Shaping a minibinder for a Nitrospira SET domain protein

The starting design is an 84-residue minibinder that sits against its target mainly through its fourth helix and the tail that follows. The target is a SET domain-containing protein from Nitrospira, possibly just one domain of it. Every structure and outcome here is a computational prediction, not a measurement.

Target sequence: MEVKTSVIEGRGLYTKVPLRPRQKIGEYEGERISQREGRRRAKIQKWIAIVEVNNGKSIDGAEETTGFRFINHSCTPNTFMRIIGERAEFYALHPIKAGTELTLDYGDSHHNGELACTCGSRKCRKFL

Starting design: NRERERIYRREKRAIRGMSDAEVRALGERVKRTGDEERPFDAVDFASSVLQELADSDDPADARLRRKVRRLFLIATGQEDAALR

Modelled complex:
């Protein structure tokens, strides 16, 4: 996988190889912290890299090197994240060609509908 | 496979008739129990439906896609993951 300039926003995560449907792409790595600590950090970080997992825990990916902290939102994503216990795993939703930017539906983001979505999808929700 | 298609068609019809509260309750049950009491993988079902309906202009399909998206986010634990 490779991080480079995105057509969606800023930098994005790209696959170097084709991916098959439901293929595991990787896991979100980072500092294991409490959910409370994660929410405190999310209020002050300009570029939030916090994933909340189960059991009152979060993962702070500010220093991770796998590139998943750069995955951009799309209203028609090509990946999904599965929270299993205290882990966050990424999977392909459908076939993905090599060189494609990986995208995720962020769900109910930290932005509370206040950030304009720039994903370009035909059925874009327009706000995150 | 014809049985999988029949099962998925039945589940789509059921979800079309659900309230948002019923969809949420279903997602929480799938999250808690997995697919142990279901004849199919709920995540596979949801992702298949979302892909099928991605470009539909039909308002009924838009409502179904919204409900299935909510089910998918809850069942996978993504609803409160808050990546950004």
């Amino acid at each position: 996988m490779e991080v480079k300039t995105s057509v969606i926003e800023g930098r994005g995560l790209y696959t170097k190889v084709p991916l098959r449907p439901r293929q595991k792409i990787g896991e979100y790595e980072g500092e294991r912290i409490s959910q409370r600590e994660g929410r405190r950090r999310a209020k002050i970080q300009k570029w939030i890299a916090i994933v909340e997992v189960n059991n009152g825990k979060s993962i702070d990916g500010a220093e991770e090197t796998t590139g998943f902290r750069f995955i951009n939102h799309s209203c028609t994503p090509n990946t999904f994240m599965r929270i299993i216990g205290e882990r966050a795993e990424f999977y392909a939703l459908h076939p993905i060609k090599a060189g494609t930017e990986l995208t995720l539906d962020y769900g109910d983001s930290h932005h509370n509908g206040e950030l304009a979505c720039t994903c370009g999808s035909r059925k874009c929700r327009k706000f995150l | 496979n014809r049985e999988r298609e029949r099962i998925y068609r039945r589940e789509k019809r059921a979800i079309r008739g659900m309230s948002d509260a019923e969809v949420r309750a279903l997602g929480e049950r799938v999250k808690r129990t997995g697919d142990e009491e279901r004849p199919f993988d709920a995540v596979d079902f949801a992702s298949s439906v979302l892909q099928e309906l991605a470009d539909s202009d039909d308002p009924a399909d838009a409502r179904l896609r919204r409900k299935v998206r909510r089910l998918f986010l809850i069942a996978t634990g993504q609803e409160d993951a808050a990546l950004r």

On the binder's fourth helix, Phe72 rests against the target's Phe80 and Leu93, while Arg69 and Arg70 form salt bridges with the target's Asp105 and Asp108. Val43, on the third helix, meets the target's Arg22 and Phe80. The tail reaches the target's Tyr106 and His110. Each mutant is built on the best design so far and compared with it.

What happens with Val43Ala and Arg69Ser together? Prediction: a large loss. The binder can no longer be placed reliably on the target. Alanine shortens the side chain that met the target's Arg22 and Phe80, and serine removes the charge that paired with Asp105, but their separate effects are unresolved.

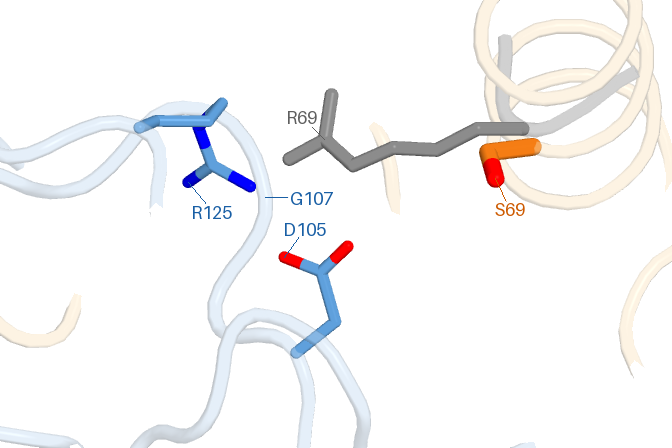
Arg69Ser near the target's Asp105, Gly107 and Arg125, with the mutant laid onto the earlier pose (old side chain gray, new one orange, target residues blue). Only one of the repeated predictions is pictured each time, with dashes for its possible hydrogen bonds; only those that persist from model to model count as bonds in the text.

How do Asp44Pro and Asp55Asn fare? Prediction: essentially no change, and neither is kept. Proline, in the third helix, sits closer against the target's Arg22, and the loop residue Asn55 makes a backbone hydrogen bond with the target's Arg122. The binder's Thr76 loses contact with Phe80, perhaps offsetting these additions.

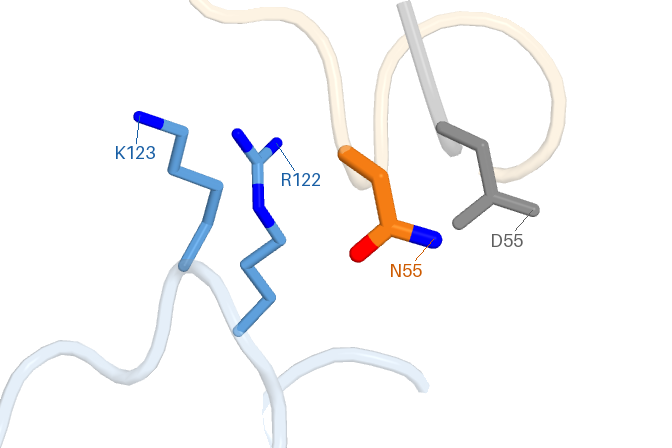
Asp55Asn beside the target's Arg122 and Lys123.

What does Arg69Val do? Prediction: the modelled interface deteriorates sharply. No dependable binding pose remains. Valine is short and uncharged, so it cannot replace the salt bridge to the target's Asp105, which seems to matter despite the like charge of the target's Arg125 nearby.

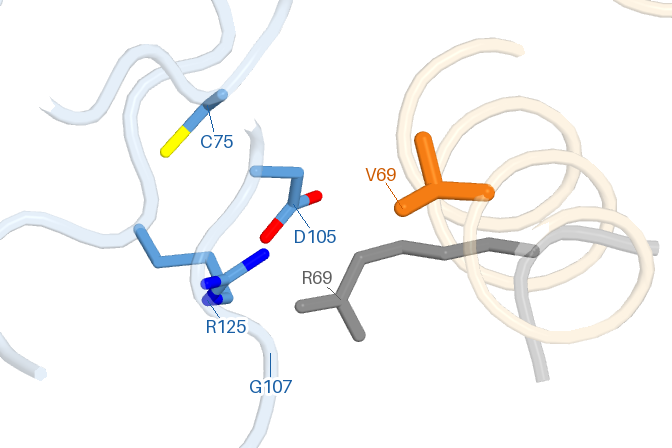
Arg69Val with the target's Cys75, Asp105, Gly107 and Arg125.

What about Glu79Lys, in the tail? Prediction: a gain, making this the best design so far. Glutamate sat near the target's Asp108, one negative charge beside another. Lysine instead lies against the target's Glu52, Val53 and Asn54, and nearby backbone hydrogen bonds rearrange. Relief of the repulsion is a likely reason for the gain.

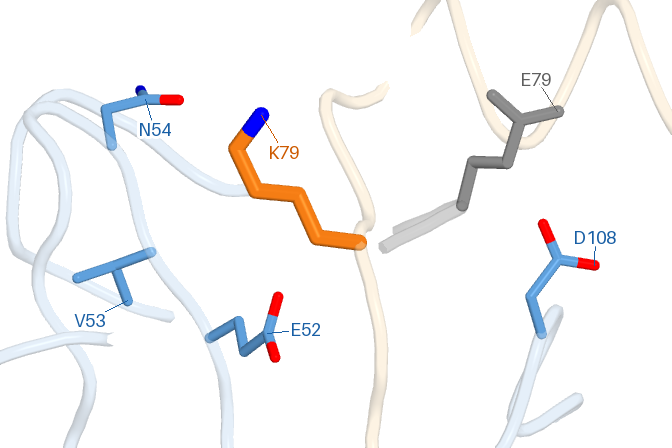
Glu79Lys among the target's Glu52, Val53, Asn54 and Asp108.

How does the design respond to Ser47Ala and Ala82Met? Prediction: the modelled interface improves greatly, and both changes are carried forward. In the tail, methionine trades alanine's contacts around the target's Ile48 and Ile50 for Met81, Leu104 and Tyr106, a hydrophobic group suited to its long, flexible side chain. Ala47, in the third helix, only grazes the target. The pose also shifts, so neither change can take sole credit.

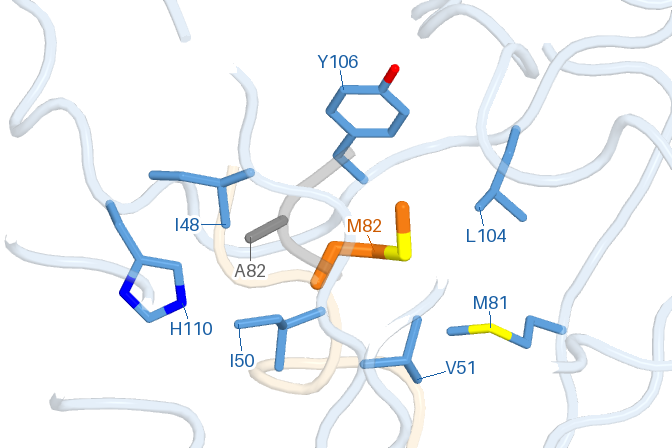
Ala82Met with the target's Ile48, Ile50, Val51, Met81, Leu104, Tyr106 and His110.

What is the effect of Phe72Asn? Prediction: a large loss. The binder's ring lay against the target's Phe80 and Leu93, whereas the small, polar asparagine finds no lasting partner. The pose moves and the binder's Asp44 lets go of Arg22, suggesting that the ring helps seat the whole binder.

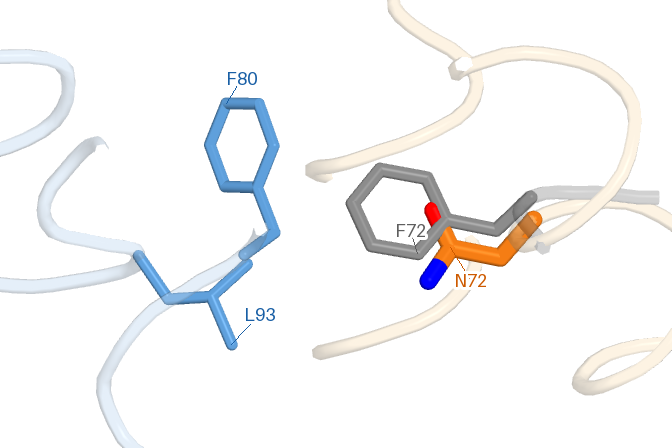
Phe72Asn facing the target's Phe80 and Leu93.

Where do Ala47Trp and Arg69Glu lead? Prediction: the mutant ranks far lower. Its position on the target becomes uncertain. Glutamate would put a negative charge by the target's Asp105, and tryptophan adds bulk near Arg22 and Leu93. Either could be responsible.

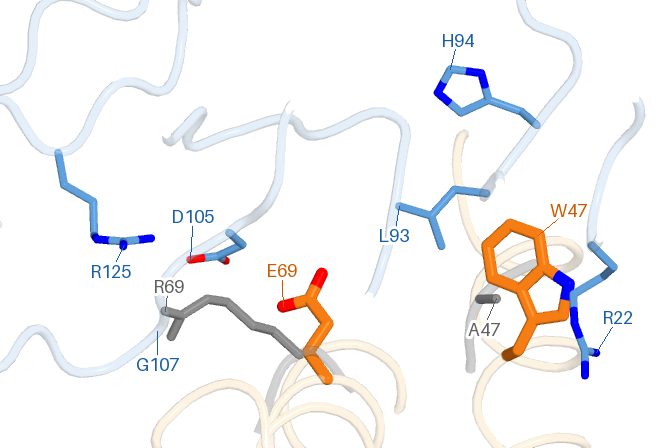
Ala47Trp and Arg69Glu with the target's Arg22, Leu93, His94, Asp105, Gly107 and Arg125.

What comes of Arg69Phe with Leu73Ile? Prediction: the modelled interface deteriorates badly. Again the binder has no trustworthy placement. Phenylalanine cannot form the salt bridge with the target's Asp105, and isoleucine changes the shape of the helix residue that touched Gly107. The lost charge is a plausible cause, though it is not isolated here.

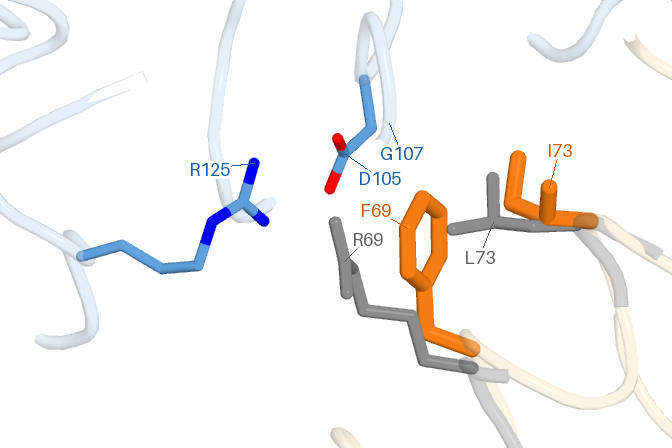
Arg69Phe and Leu73Ile near the target's Asp105, Gly107 and Arg125.

How about Ser56Asp and Phe72Ile? Prediction: a large loss. The loop residue Asp56 keeps serine's backbone hydrogen bond with the target's Lys123. Isoleucine still touches the target's Phe80 but no longer reaches Leu93. Alongside the asparagine result, this suggests that position 72 needs to span both, although Asp56 may contribute to the loss.

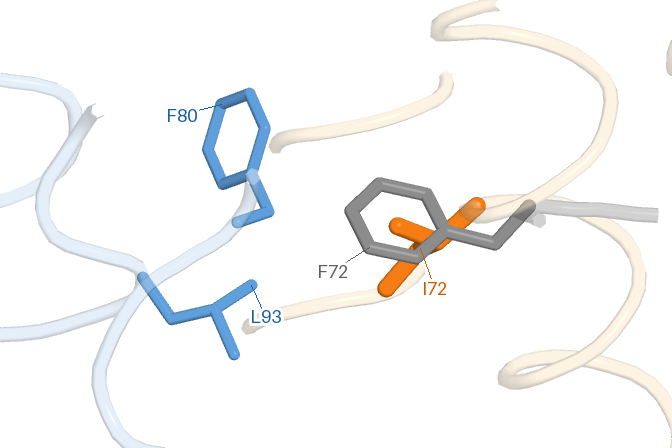
Phe72Ile with the target's Phe80 and Leu93.

What do Asp57Glu and Arg84Leu bring? Prediction: the mutant ranks lower. Glu57, in a loop, keeps the salt bridge with the target's Arg122 but loses Lys123. At the tail's tip, leucine still meets the target's Tyr106 and gains a backbone hydrogen bond with His111, but gives up arginine's hydrogen bonds to Tyr106 and the backbone of the target's Ile48, Arg69 and Ile71. Either trade could be costly.

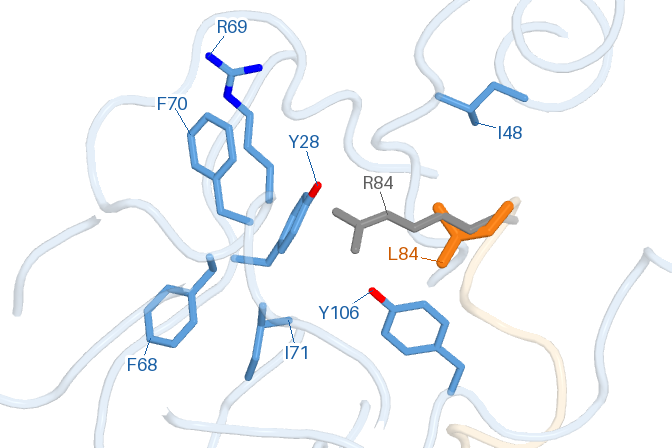
Arg84Leu among the target's Tyr28, Ile48, Phe68, Arg69, Phe70, Ile71 and Tyr106.

What follows from Ala47Leu and Gln51Leu, both in the third helix? Prediction: the modelled interface deteriorates substantially. Leu47 presses against the target's Leu93, while the binder's Phe72 loses that contact. Leu51 does not hold glutamine's contact with the target's His94. Crowding at position 47 is one possible explanation, but the changes are not tested apart.

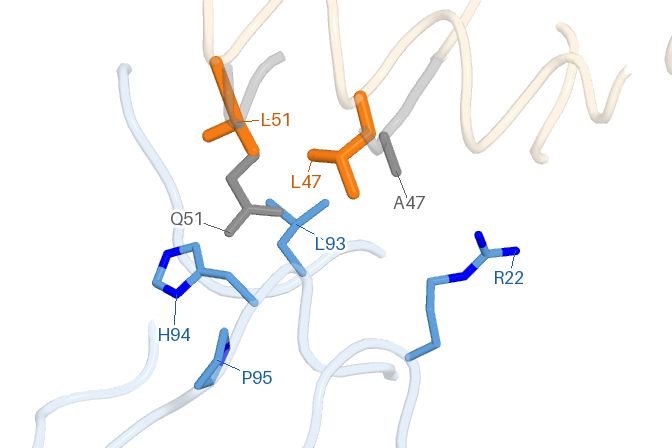
Ala47Leu and Gln51Leu with the target's Arg22, Leu93, His94 and Pro95.

What does Arg69Ser do alone, on the current design? Prediction: a loss. The binder keeps a pose, but serine only brushes the target's Asp105, and some hydrogen bonds in the tail disappear. The missing salt bridge probably explains the drop. The earlier, larger loss with serine involved another background and an accompanying change.

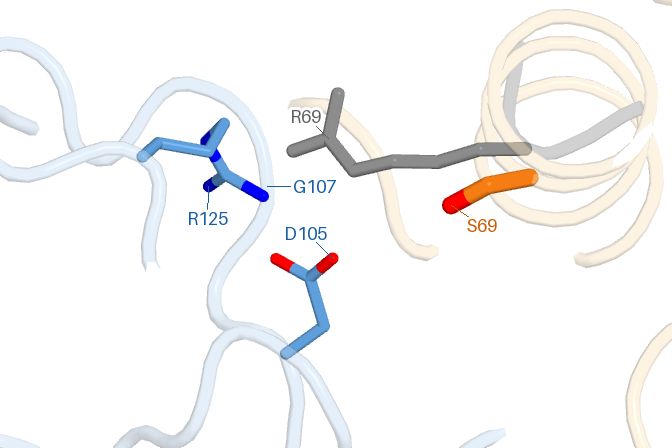
Arg69Ser beside the target's Asp105, Gly107 and Arg125.

How do Gln51Trp and Arg84Phe perform? Prediction: the mutant ranks higher and becomes the best design so far. Tryptophan extends glutamine's contact with the target's His94 to Pro95. Phenylalanine gives up arginine's side-chain hydrogen bonds but nestles among the target's Tyr28, Ala49, Ile50, Arg69 and Tyr106. Broad rings may cover these sites better than the leucines tried earlier, though the credit cannot be divided.

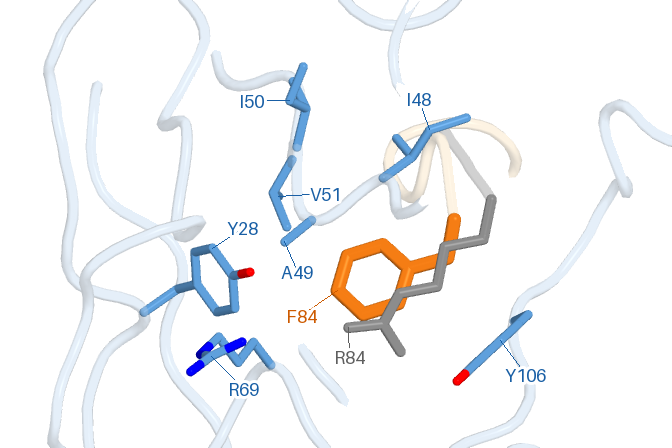
Arg84Phe among the target's Tyr28, Ile48, Ala49, Ile50, Val51, Arg69 and Tyr106.

What happens to the tail with Gln78Leu and Phe84Asn? Prediction: the modelled interface deteriorates. Leucine cannot make glutamine's hydrogen bonds to the backbone of the target's Met81 and Asp105. Asparagine replaces the ring's broad contact with just a backbone hydrogen bond to Ile48. The binder's Lys79, by now paired with the target's Asp108, also loses that salt bridge, so several causes are possible.

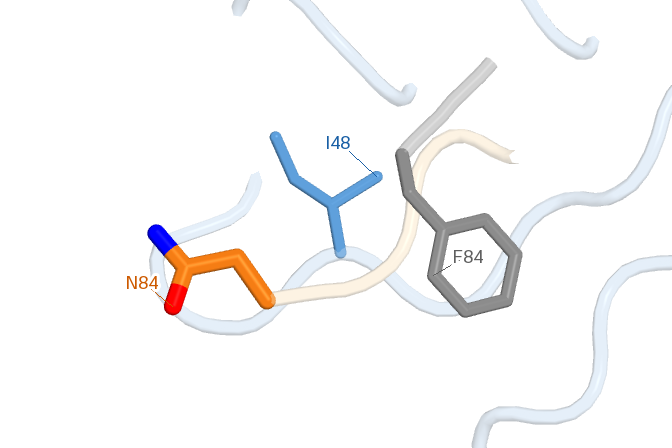
Phe84Asn near the target's Ile48, with the old binder laid onto the new pose.

What is the result of Arg69Tyr and Leu73Phe? Prediction: a large loss. Tyrosine hydrogen-bonds to the target's Asp105, and phenylalanine touches both Asp105 and Gly107. However, arginine's salt bridge is gone, as are those from the binder's Asp55 and Asp57 to the target's Arg122 and Lys123. The added contact apparently cannot make up for these charge pairs.

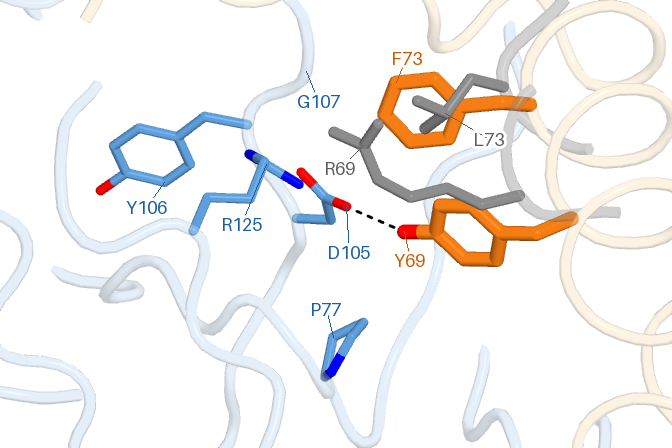
Arg69Tyr and Leu73Phe with the target's Pro77, Asp105, Tyr106, Gly107 and Arg125.

What about Val43Leu? Prediction: the modelled interface holds about level, and valine stays. Leucine keeps contact with the target's Arg82 but loses Phe80, while the binder's Asp35 gains a salt bridge with Arg82. The exchange appears roughly even.

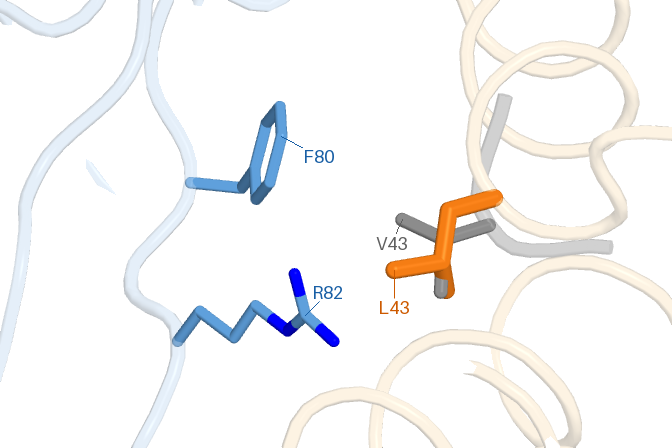
Val43Leu beside the target's Phe80 and Arg82.

How do Gln78Glu and Asp80Asn turn out? Prediction: the mutant ranks lower. Asn80 keeps the backbone hydrogen bond with the target's His110. Glu78 stays against the target's Met81 but loses the hydrogen bond to Asp105's backbone. An acid may be unwelcome so near Asp105 and Asp108, although Asp80Asn could share the blame.

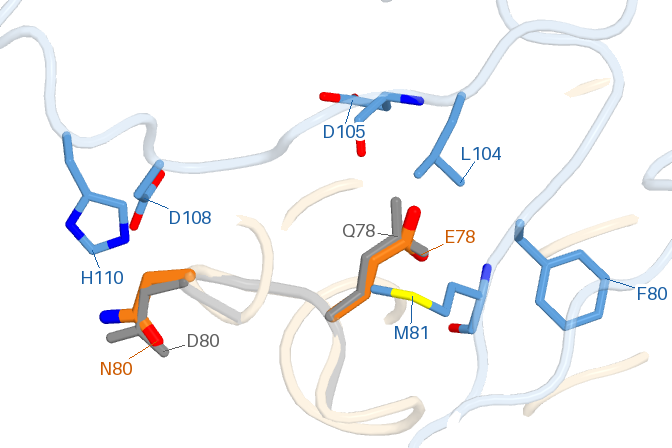
Gln78Glu and Asp80Asn with the target's Phe80, Met81, Leu104, Asp105, Asp108 and His110.

The best design overall carries Ser47Ala, Gln51Trp, Glu79Lys, Ala82Met and Arg84Phe. It ranks far higher than the start, and its interface is predicted with confidence.

Final design: NRERERIYRREKRAIRGMSDAEVRALGERVKRTGDEERPFDAVDFAASVLWELADSDDPADARLRRKVRRLFLIATGQKDAMLF

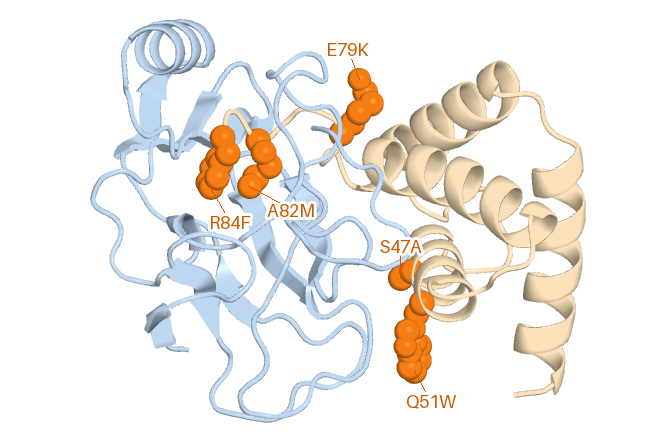
The final complex, with the target pale blue, the binder pale orange and side chains that differ from the start shown as orange spheres.

The predictions favor a fourth helix with arginine at binder position 69, paired with the target's Asp105, and phenylalanine at 72, spanning the target's Phe80 and Leu93. Every mutant replacing either ranks lower. In the tail they favor lysine over glutamate at 79, near the target's Asp108. With less certainty, because the changes came in pairs, they favor glutamine at 78, methionine at 82 and an aromatic ring at 84, the last two meeting the target's Tyr106.

On the third helix, the same tentative evidence favors a small residue at 47 and tryptophan at 51, against the target's His94 and Pro95, while 43 accepts valine or leucine. The predictions argue against acids facing the target's Asp105 and Asp108, bulk at binder position 47, and changes that break the binder loop's salt bridges with the target's Arg122 and Lys123.